Client: What surface does this minibinder cover on subunit F of the A-type ATP synthase from Candidatus Micrarchaeum acidiphilum ARMAN-2?

Target: MEFEKIAVVGEPELVLGFKLIGIGDVFMEKDDSAVERLFSLIESKGYGLIMASESIRPHLQPASLKLIDTSLKPLVVFIPLPGENEEQESVEKLAKRVLGVDIQKLK

Starting binder: QALSEEEIREIALEALELLRRAFRNRERILEKFSDEHREEAVKFLGSYEDFAAKAIIKKAKKIMKELEEEEEDQ

Co-folded model of the target and the binder:
Amino acid sequence: MEFEKIAVVGEPELVLGFKLIGIGDVFMEKDDSAVERLFSLIESKGYGLIMASESIRPHLQPASLKLIDTSLKPLVVFIPLPGENEEQESVEKLAKRVLGVDIQKLK
Amino acid sequence: QALSEEEIREIALEALELLRRAFRNRERILEKFSDEHREEAVKFLGSYEDFAAKAIIKKAKKIMKELEEEEEDQ
């Protein structure tokens, strides 16, 4: 099975949880170092999904943020620290509304 | 550069599947916690998966909305 991998960049509070889950490519970096890491991962083309801390966003130049916002392979998403974002809609309901699919929740 | 909503949905679904595969070994990881701490570990790990899944879906929504707005400007 030749699938793209996941990478995570951000603060220890964010990335250690993903490392515990089993994601091998986690990078504890912040500020300008995290920006450099993020673009290196994008340019490597070895990932289908890159997750970056929301704290990295203010350090990106507008042109760089636009490149990230339009990237689809890899898909780049920004993740808040646990407890900071309160999306009220469940993953299942959001996926149905936005993507038109019924995601069966794993128990 | 010209994208359809269908293409954006497919990319988002691929990303969700990658995330789901990454979390597949959750049970093995949970075995490393004592019974006393396992419930907390379950909530902790579940919150990480939820955050990432929601971010992927919200990213897809944003891109589809921007595509819709570009079409209206024509």
């Amino acid at each position: 099975m030749e699938f793209e991998k996941i990478a995570v960049v951000g603060e220890p509070e964010l990335v250690l949880g993903f490392k515990l889950i089993g994601i091998g490519d986690v990078f504890m970096e912040k500020d300008d170092s995290a920006v450099e890491r993020l673009f290196s991962l994008i340019e490597s083309k070895g990932y289908g999904l890159i997750m970056a801390s929301e704290s990295i966003r203010p350090h990106l130049q507008p042109a760089s943020l636009k490149l990230i916002d339009t990237s689809l392979k890899p898909l780049v998403v920004f993740i808040p620290l646990p407890g900071e974002n309160e999306e009220q809609e469940s993953v299942e309901k959001l996926a149905k509304r936005v993507l038109g699919v019924d995601i069966q929740k794993l128990k | 550069q010209a994208l359809s909503e269908e293409e954006i949905r497919e990319i988002a679904l691929e990303a969700l599947e990658l995330l789901r595969r990454a979390f597949r070994n959750r049970e093995r990881i949970l075995e490393k916690f004592s019974d006393e701490h396992r419930e907390e570990a379950v909530k902790f790990l579940g919150s990480y998966e939820d955050f990432a899944a929601k971010a992927i879906i919200k990213k897809a929504k944003k891109i589809m909305k921007e595509l819709e707005e570009e079409e209206e400007d024509q």

Consultant: Its two helices cover a largely hydrophobic patch of strands and helices, with charged residues around the edge. The structures and binding effects I describe all come from computer prediction, not from measurement.

Client: The first candidate is K54R, in helix 2. The lysine hydrogen-bonds to the target backbone at E87 and E89 and touches S90, V91 and L94.

Consultant: It comes out ahead in the prediction and becomes the incumbent, the design to beat. Arginine keeps the E89 bond and V91 contact and forms a salt bridge with E87, which probably explains the gain.

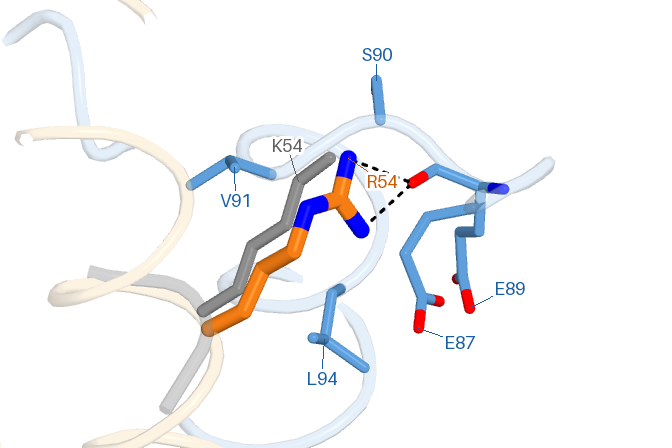
K54R is shown with the old side chain gray, the new one orange, and target E87, E89, S90, V91 and L94 blue. Dashes in these pictures mark polar contacts in a single prediction; the text goes by what most predictions agree on, which may be fewer bonds.

Client: What about R20L/I63M? In helix 1, R20 bonds to the backbone of target I103; in helix 2, I63 touches target L72.

Consultant: Computed binding goes up, and both mutations carry forward. Leucine lies against target I103, L106 and K107, while methionine still meets L72. The added nonpolar contact may be responsible, but neither mutation is tested alone.

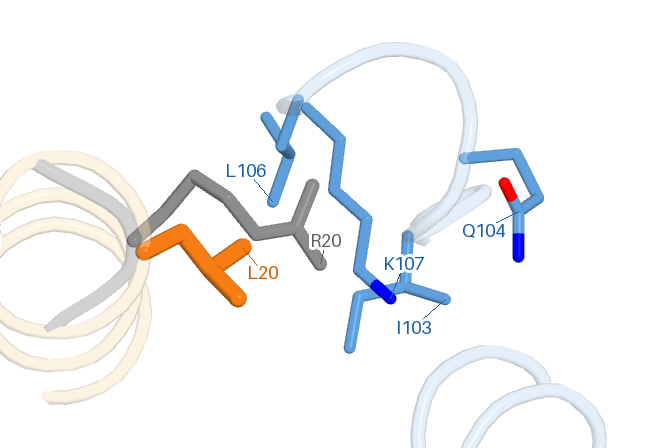
R20L is shown beside target I103, L106 and K107.

Client: And L16V/F33Y? Binder L16, in helix 1, rests on target I103 and L106, while loop residue F33 grazes target L20.

Consultant: The pair underperforms the incumbent in silico. Valine retains only I103, and tyrosine remains peripheral. The shorter valine plausibly cannot span both hydrophobic partners, though the tyrosine may share the blame.

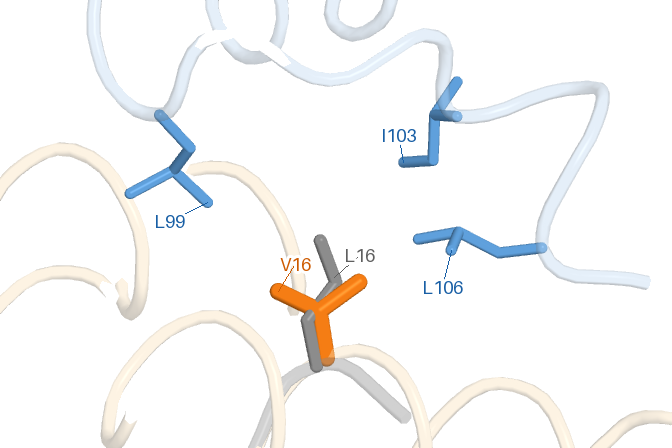
L16V is shown with target L99, I103 and L106.

Client: How does K58R fare? This helix 2 lysine forms a salt bridge with target E87 and touches L94.

Consultant: Computed binding stays about level, so lysine remains. Arginine preserves the bridge, and binder R54 takes over the L94 contact, which suggests an even trade.

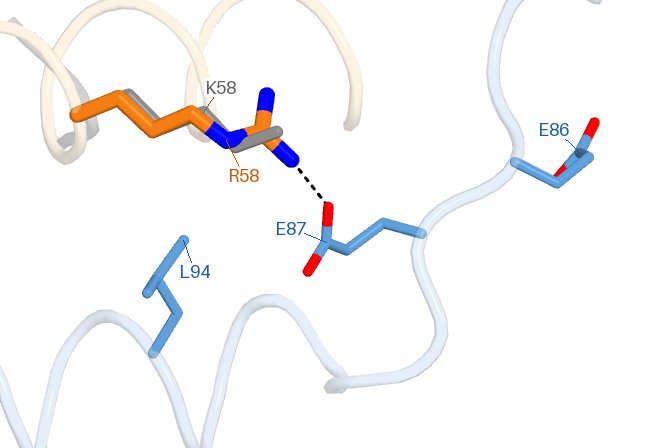
K58R appears alongside target E86, E87 and L94.

Client: Take L3Y/F23Y. Loop residue L3 contacts target L72, and F23 in helix 1 sits against target F18 and I21.

Consultant: This is expected to reduce affinity. Y3 still reaches L72, but Y23 keeps only I21. Its hydroxyl may suit that oily patch poorly, although the two effects cannot be separated.

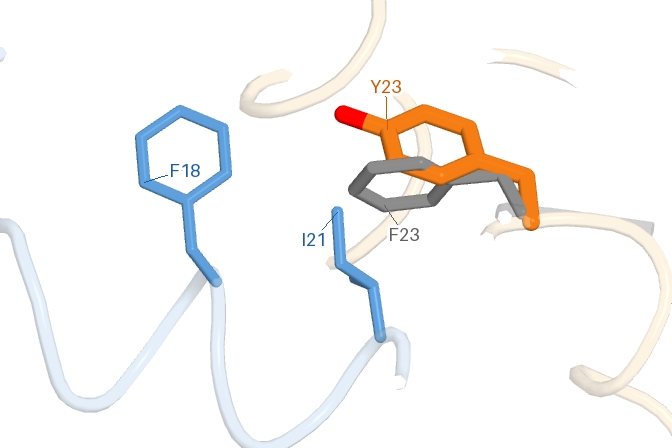
F23Y is drawn with target F18 and I21.

Client: What of F33L/I56N? F33 skims target L20, while I56 in helix 2 leans on L49 in a target strand.

Consultant: It comes out far behind in the prediction. The binder cannot be placed reliably, so its new contacts are unknown. Burying a polar amide against a hydrophobic strand could be costly, but that is conjecture, and F33L may contribute.

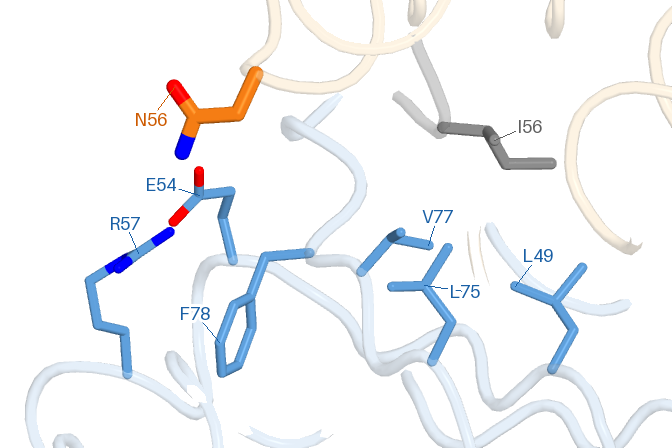
I56N is laid onto the earlier design's pose, near target L49, L75 and V77.

Client: Consider L20Q/L45F. Binder L20 touches target I103, L106 and K107; L45 in helix 2 meets target G17.

Consultant: Computed binding goes down. Glutamine exchanges those contacts for a backbone hydrogen bond to target Q104, and phenylalanine meets target L20 and I21. Lost nonpolar contact at position 20 would fit the R20L result, though both comparisons involve a second mutation.

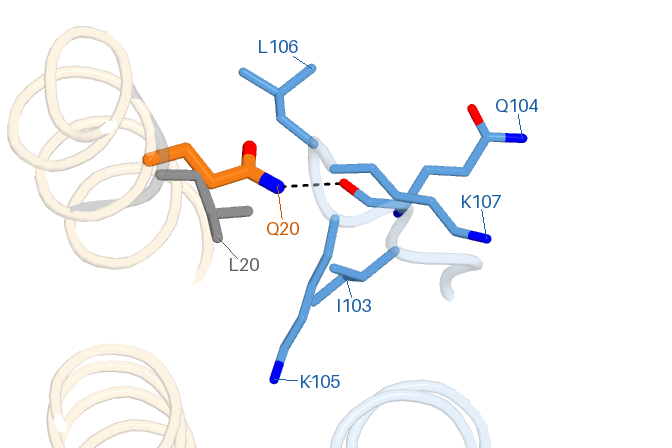
L20Q is shown among target I103, Q104, L106 and K107.

Client: And L19I/M64I? L19 in helix 1 lightly brushes target I6 and M51, as M64 in helix 2 does target V98.

Consultant: They roughly tie with the incumbent in silico and are not kept. I19 settles against target L49 and M51, while I64 has no lasting partner. A gain and a loss may cancel, or neither may matter much.

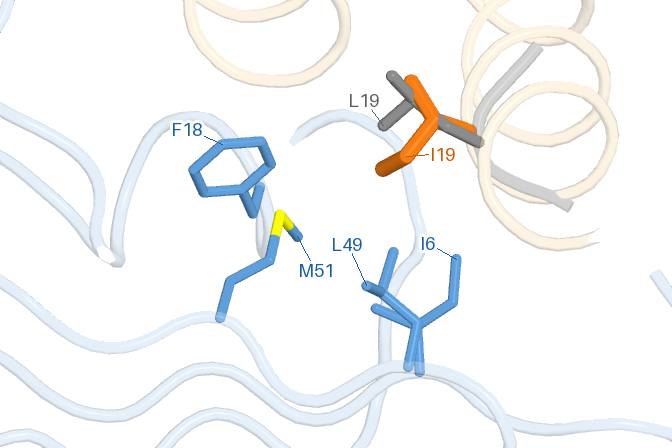
L19I appears with target I6, F18, L49 and M51.

Client: What happens with I29V/L45K? I29 in helix 1 contacts target L20 and I21, and L45 sits over target G17.

Consultant: Computed binding drops sharply. Neither new residue holds a contact, and binder Y48 loses its backbone hydrogen bonds to target E13 and L14. Trimming one hydrophobic side chain and charging another probably unsettles the fit along this target helix.

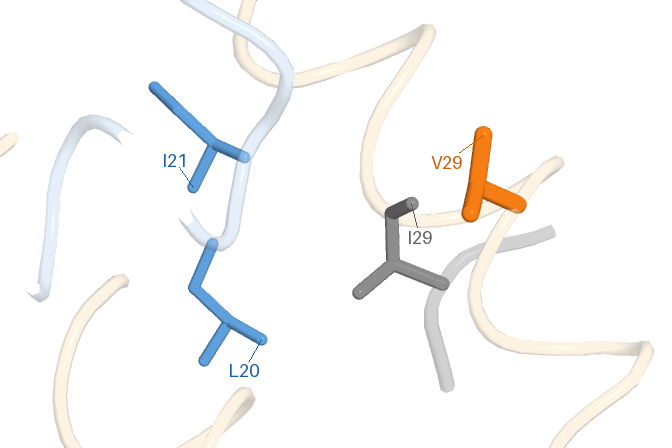
I29V is drawn beside target L20 and I21.

Client: How about L19A alone? That leucine makes only glancing contact with target I6 and M51.

Consultant: It comes out behind in the prediction. Alanine just reaches target I6 and L49, and binder Y48 loses its bond to target L14. Since isoleucine seems tolerated, bulk here may support the surrounding interface.

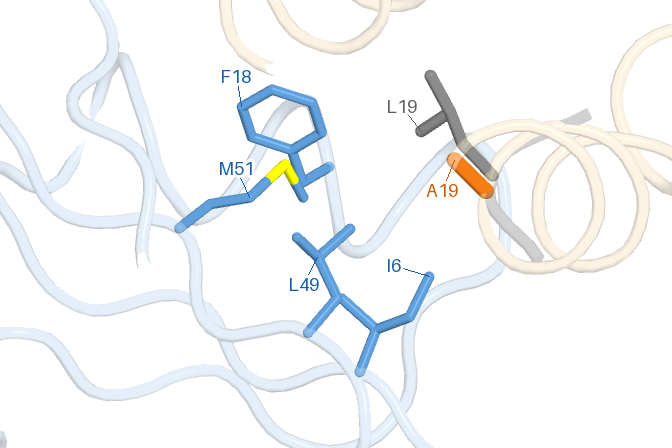
L19A is shown with target I6, F18, L49 and M51.

Client: And L16F, replacing the binder leucine that spans target I103 and L106?

Consultant: It is expected to reduce affinity. Like valine, phenylalanine keeps I103 and loses L106. With both a smaller and a larger side chain missing that partner, leucine's shape appears to matter.

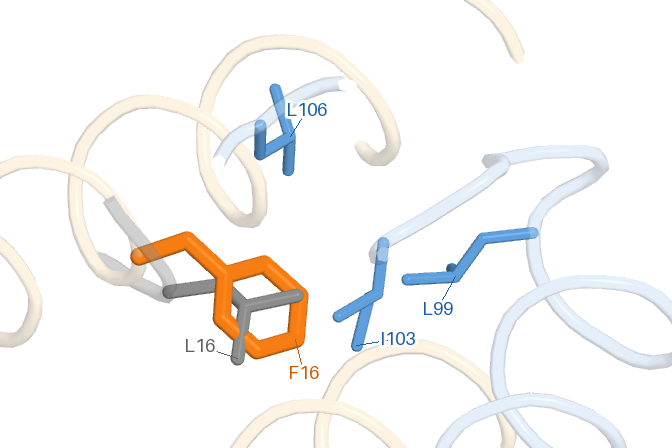
L16F appears beside target L99, I103 and L106.

Client: What about E14D/L45D? E14 in helix 1 scarcely reaches target K73, and L45 covers target G17.

Consultant: This candidate underperforms badly in silico. Neither aspartate engages the target consistently, and binder L16 loses both its partners. As with lysine, charge at position 45 may be unwelcome on a nonpolar surface, though neither case isolates it.

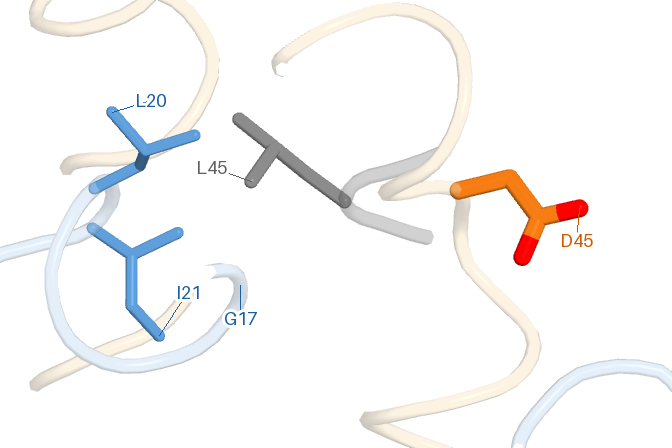
L45D is shown near target G17, L20 and I21.

Client: Take I11S, in helix 1. The isoleucine lies against target L72, K73 and L75.

Consultant: It outperforms the incumbent in silico and replaces it. Serine touches L72 and hydrogen-bonds to its backbone, while binder A15 picks up L75. A small hydroxyl-bearing residue seems to suit the available backbone of this target loop.

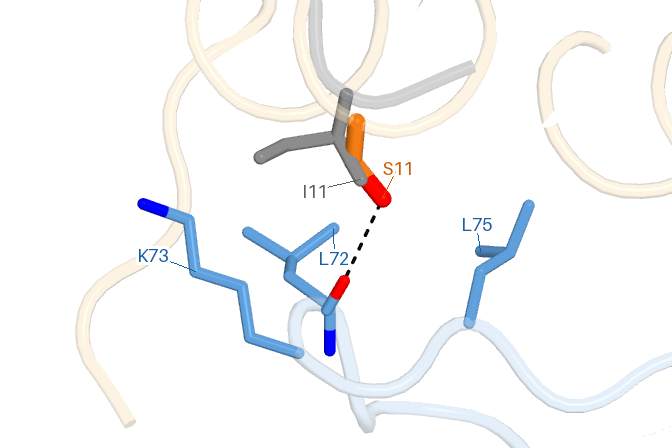
I11S is drawn with target L72, K73 and L75.

Client: And F51L/K61E, both in helix 2? F51 contacts target P82, G83 and N85; K61 touches target V98 and sits near R97.

Consultant: The pair is expected to enhance affinity and carries forward. Leucine keeps only P82, while glutamate retains V98 and forms a salt bridge with R97. Binder E14 also pairs with target K73. Turning repulsion into attraction is a likely reason, though the credit cannot be divided.

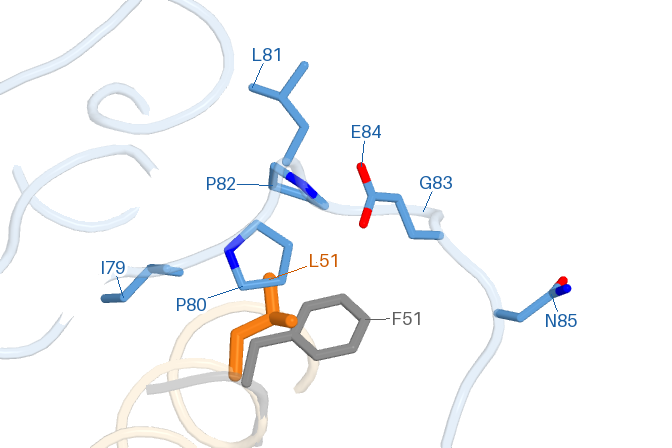
F51L is shown against the target segment from I79 to N85.

Client: How does K58R do on this incumbent? The lysine still pairs with target E87 and touches L94.

Consultant: It comes out about even in the prediction, so lysine stays. Here arginine keeps L94 but loses the E87 bridge. The contacts do not explain why that costs so little.

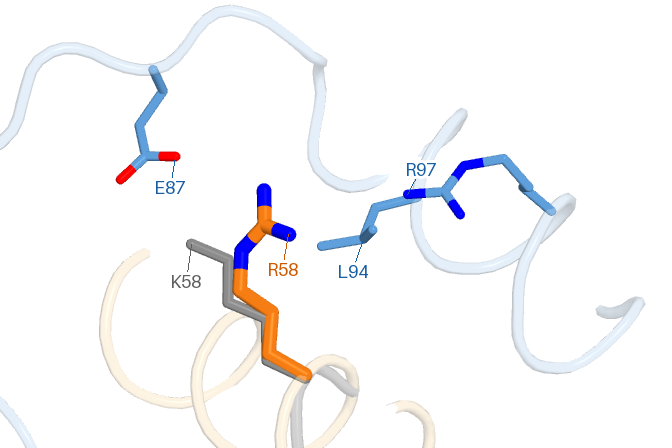
K58R appears with target E87, L94 and R97.

Client: What about E49L? This helix 2 glutamate only grazes target K107.

Consultant: Computed binding goes down. Leucine hardly reaches target I21, while binder A15 loses target L75 and binder F23 loses target F18. Despite new hydrogen bonds elsewhere, the binder may sit less well, with little hydrophobic burial in return.

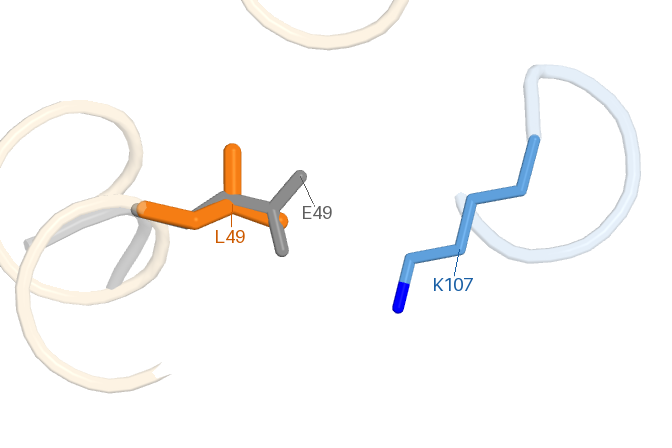
E49L is drawn near target K107.

Client: Which design is best overall?

Consultant: The one carrying I11S/R20L/F51L/K54R/K61E/I63M, which comes out far ahead of the start in the prediction and has a confidently modelled interface.

Its sequence is: QALSEEEIRESALEALELLLRAFRNRERILEKFSDEHREEAVKFLGSYEDLAARAIIKKAEKMMKELEEEEEDQ

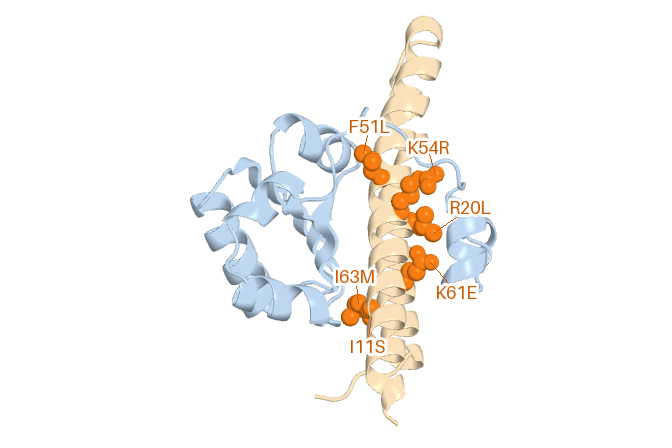
The final complex shows the target in pale blue and the binder in pale orange, with side chains changed from the start as orange spheres.

Client: So what does this target want from a binder?

Consultant: The predictions favor a hydrophobic core with well-matched shapes. That means binder leucines at 16 and 20 facing the target's I103 to K107 stretch, a bulky aliphatic residue at 19, and F23 against target F18 and I21. Binder I29 and L45 cover target I21, and I56 covers target L49. Binder F44, Y48, I57 and K59 also make broad contact, but no candidate varies them.

Around that core, the predictions favor specific polar partners: serine at 11 for the backbone of target L72, arginine at 54 by the target's E87 to E89 loop, and glutamate at 61 opposite target R97. Lysine and arginine serve about equally at 58.

They argue against phenylalanine at 16, alanine at 19 and leucine at 49. They also suggest avoiding charge at 45 and polar groups at 20, 23 and 56, though those lessons, like the one at 61, rest on paired mutations.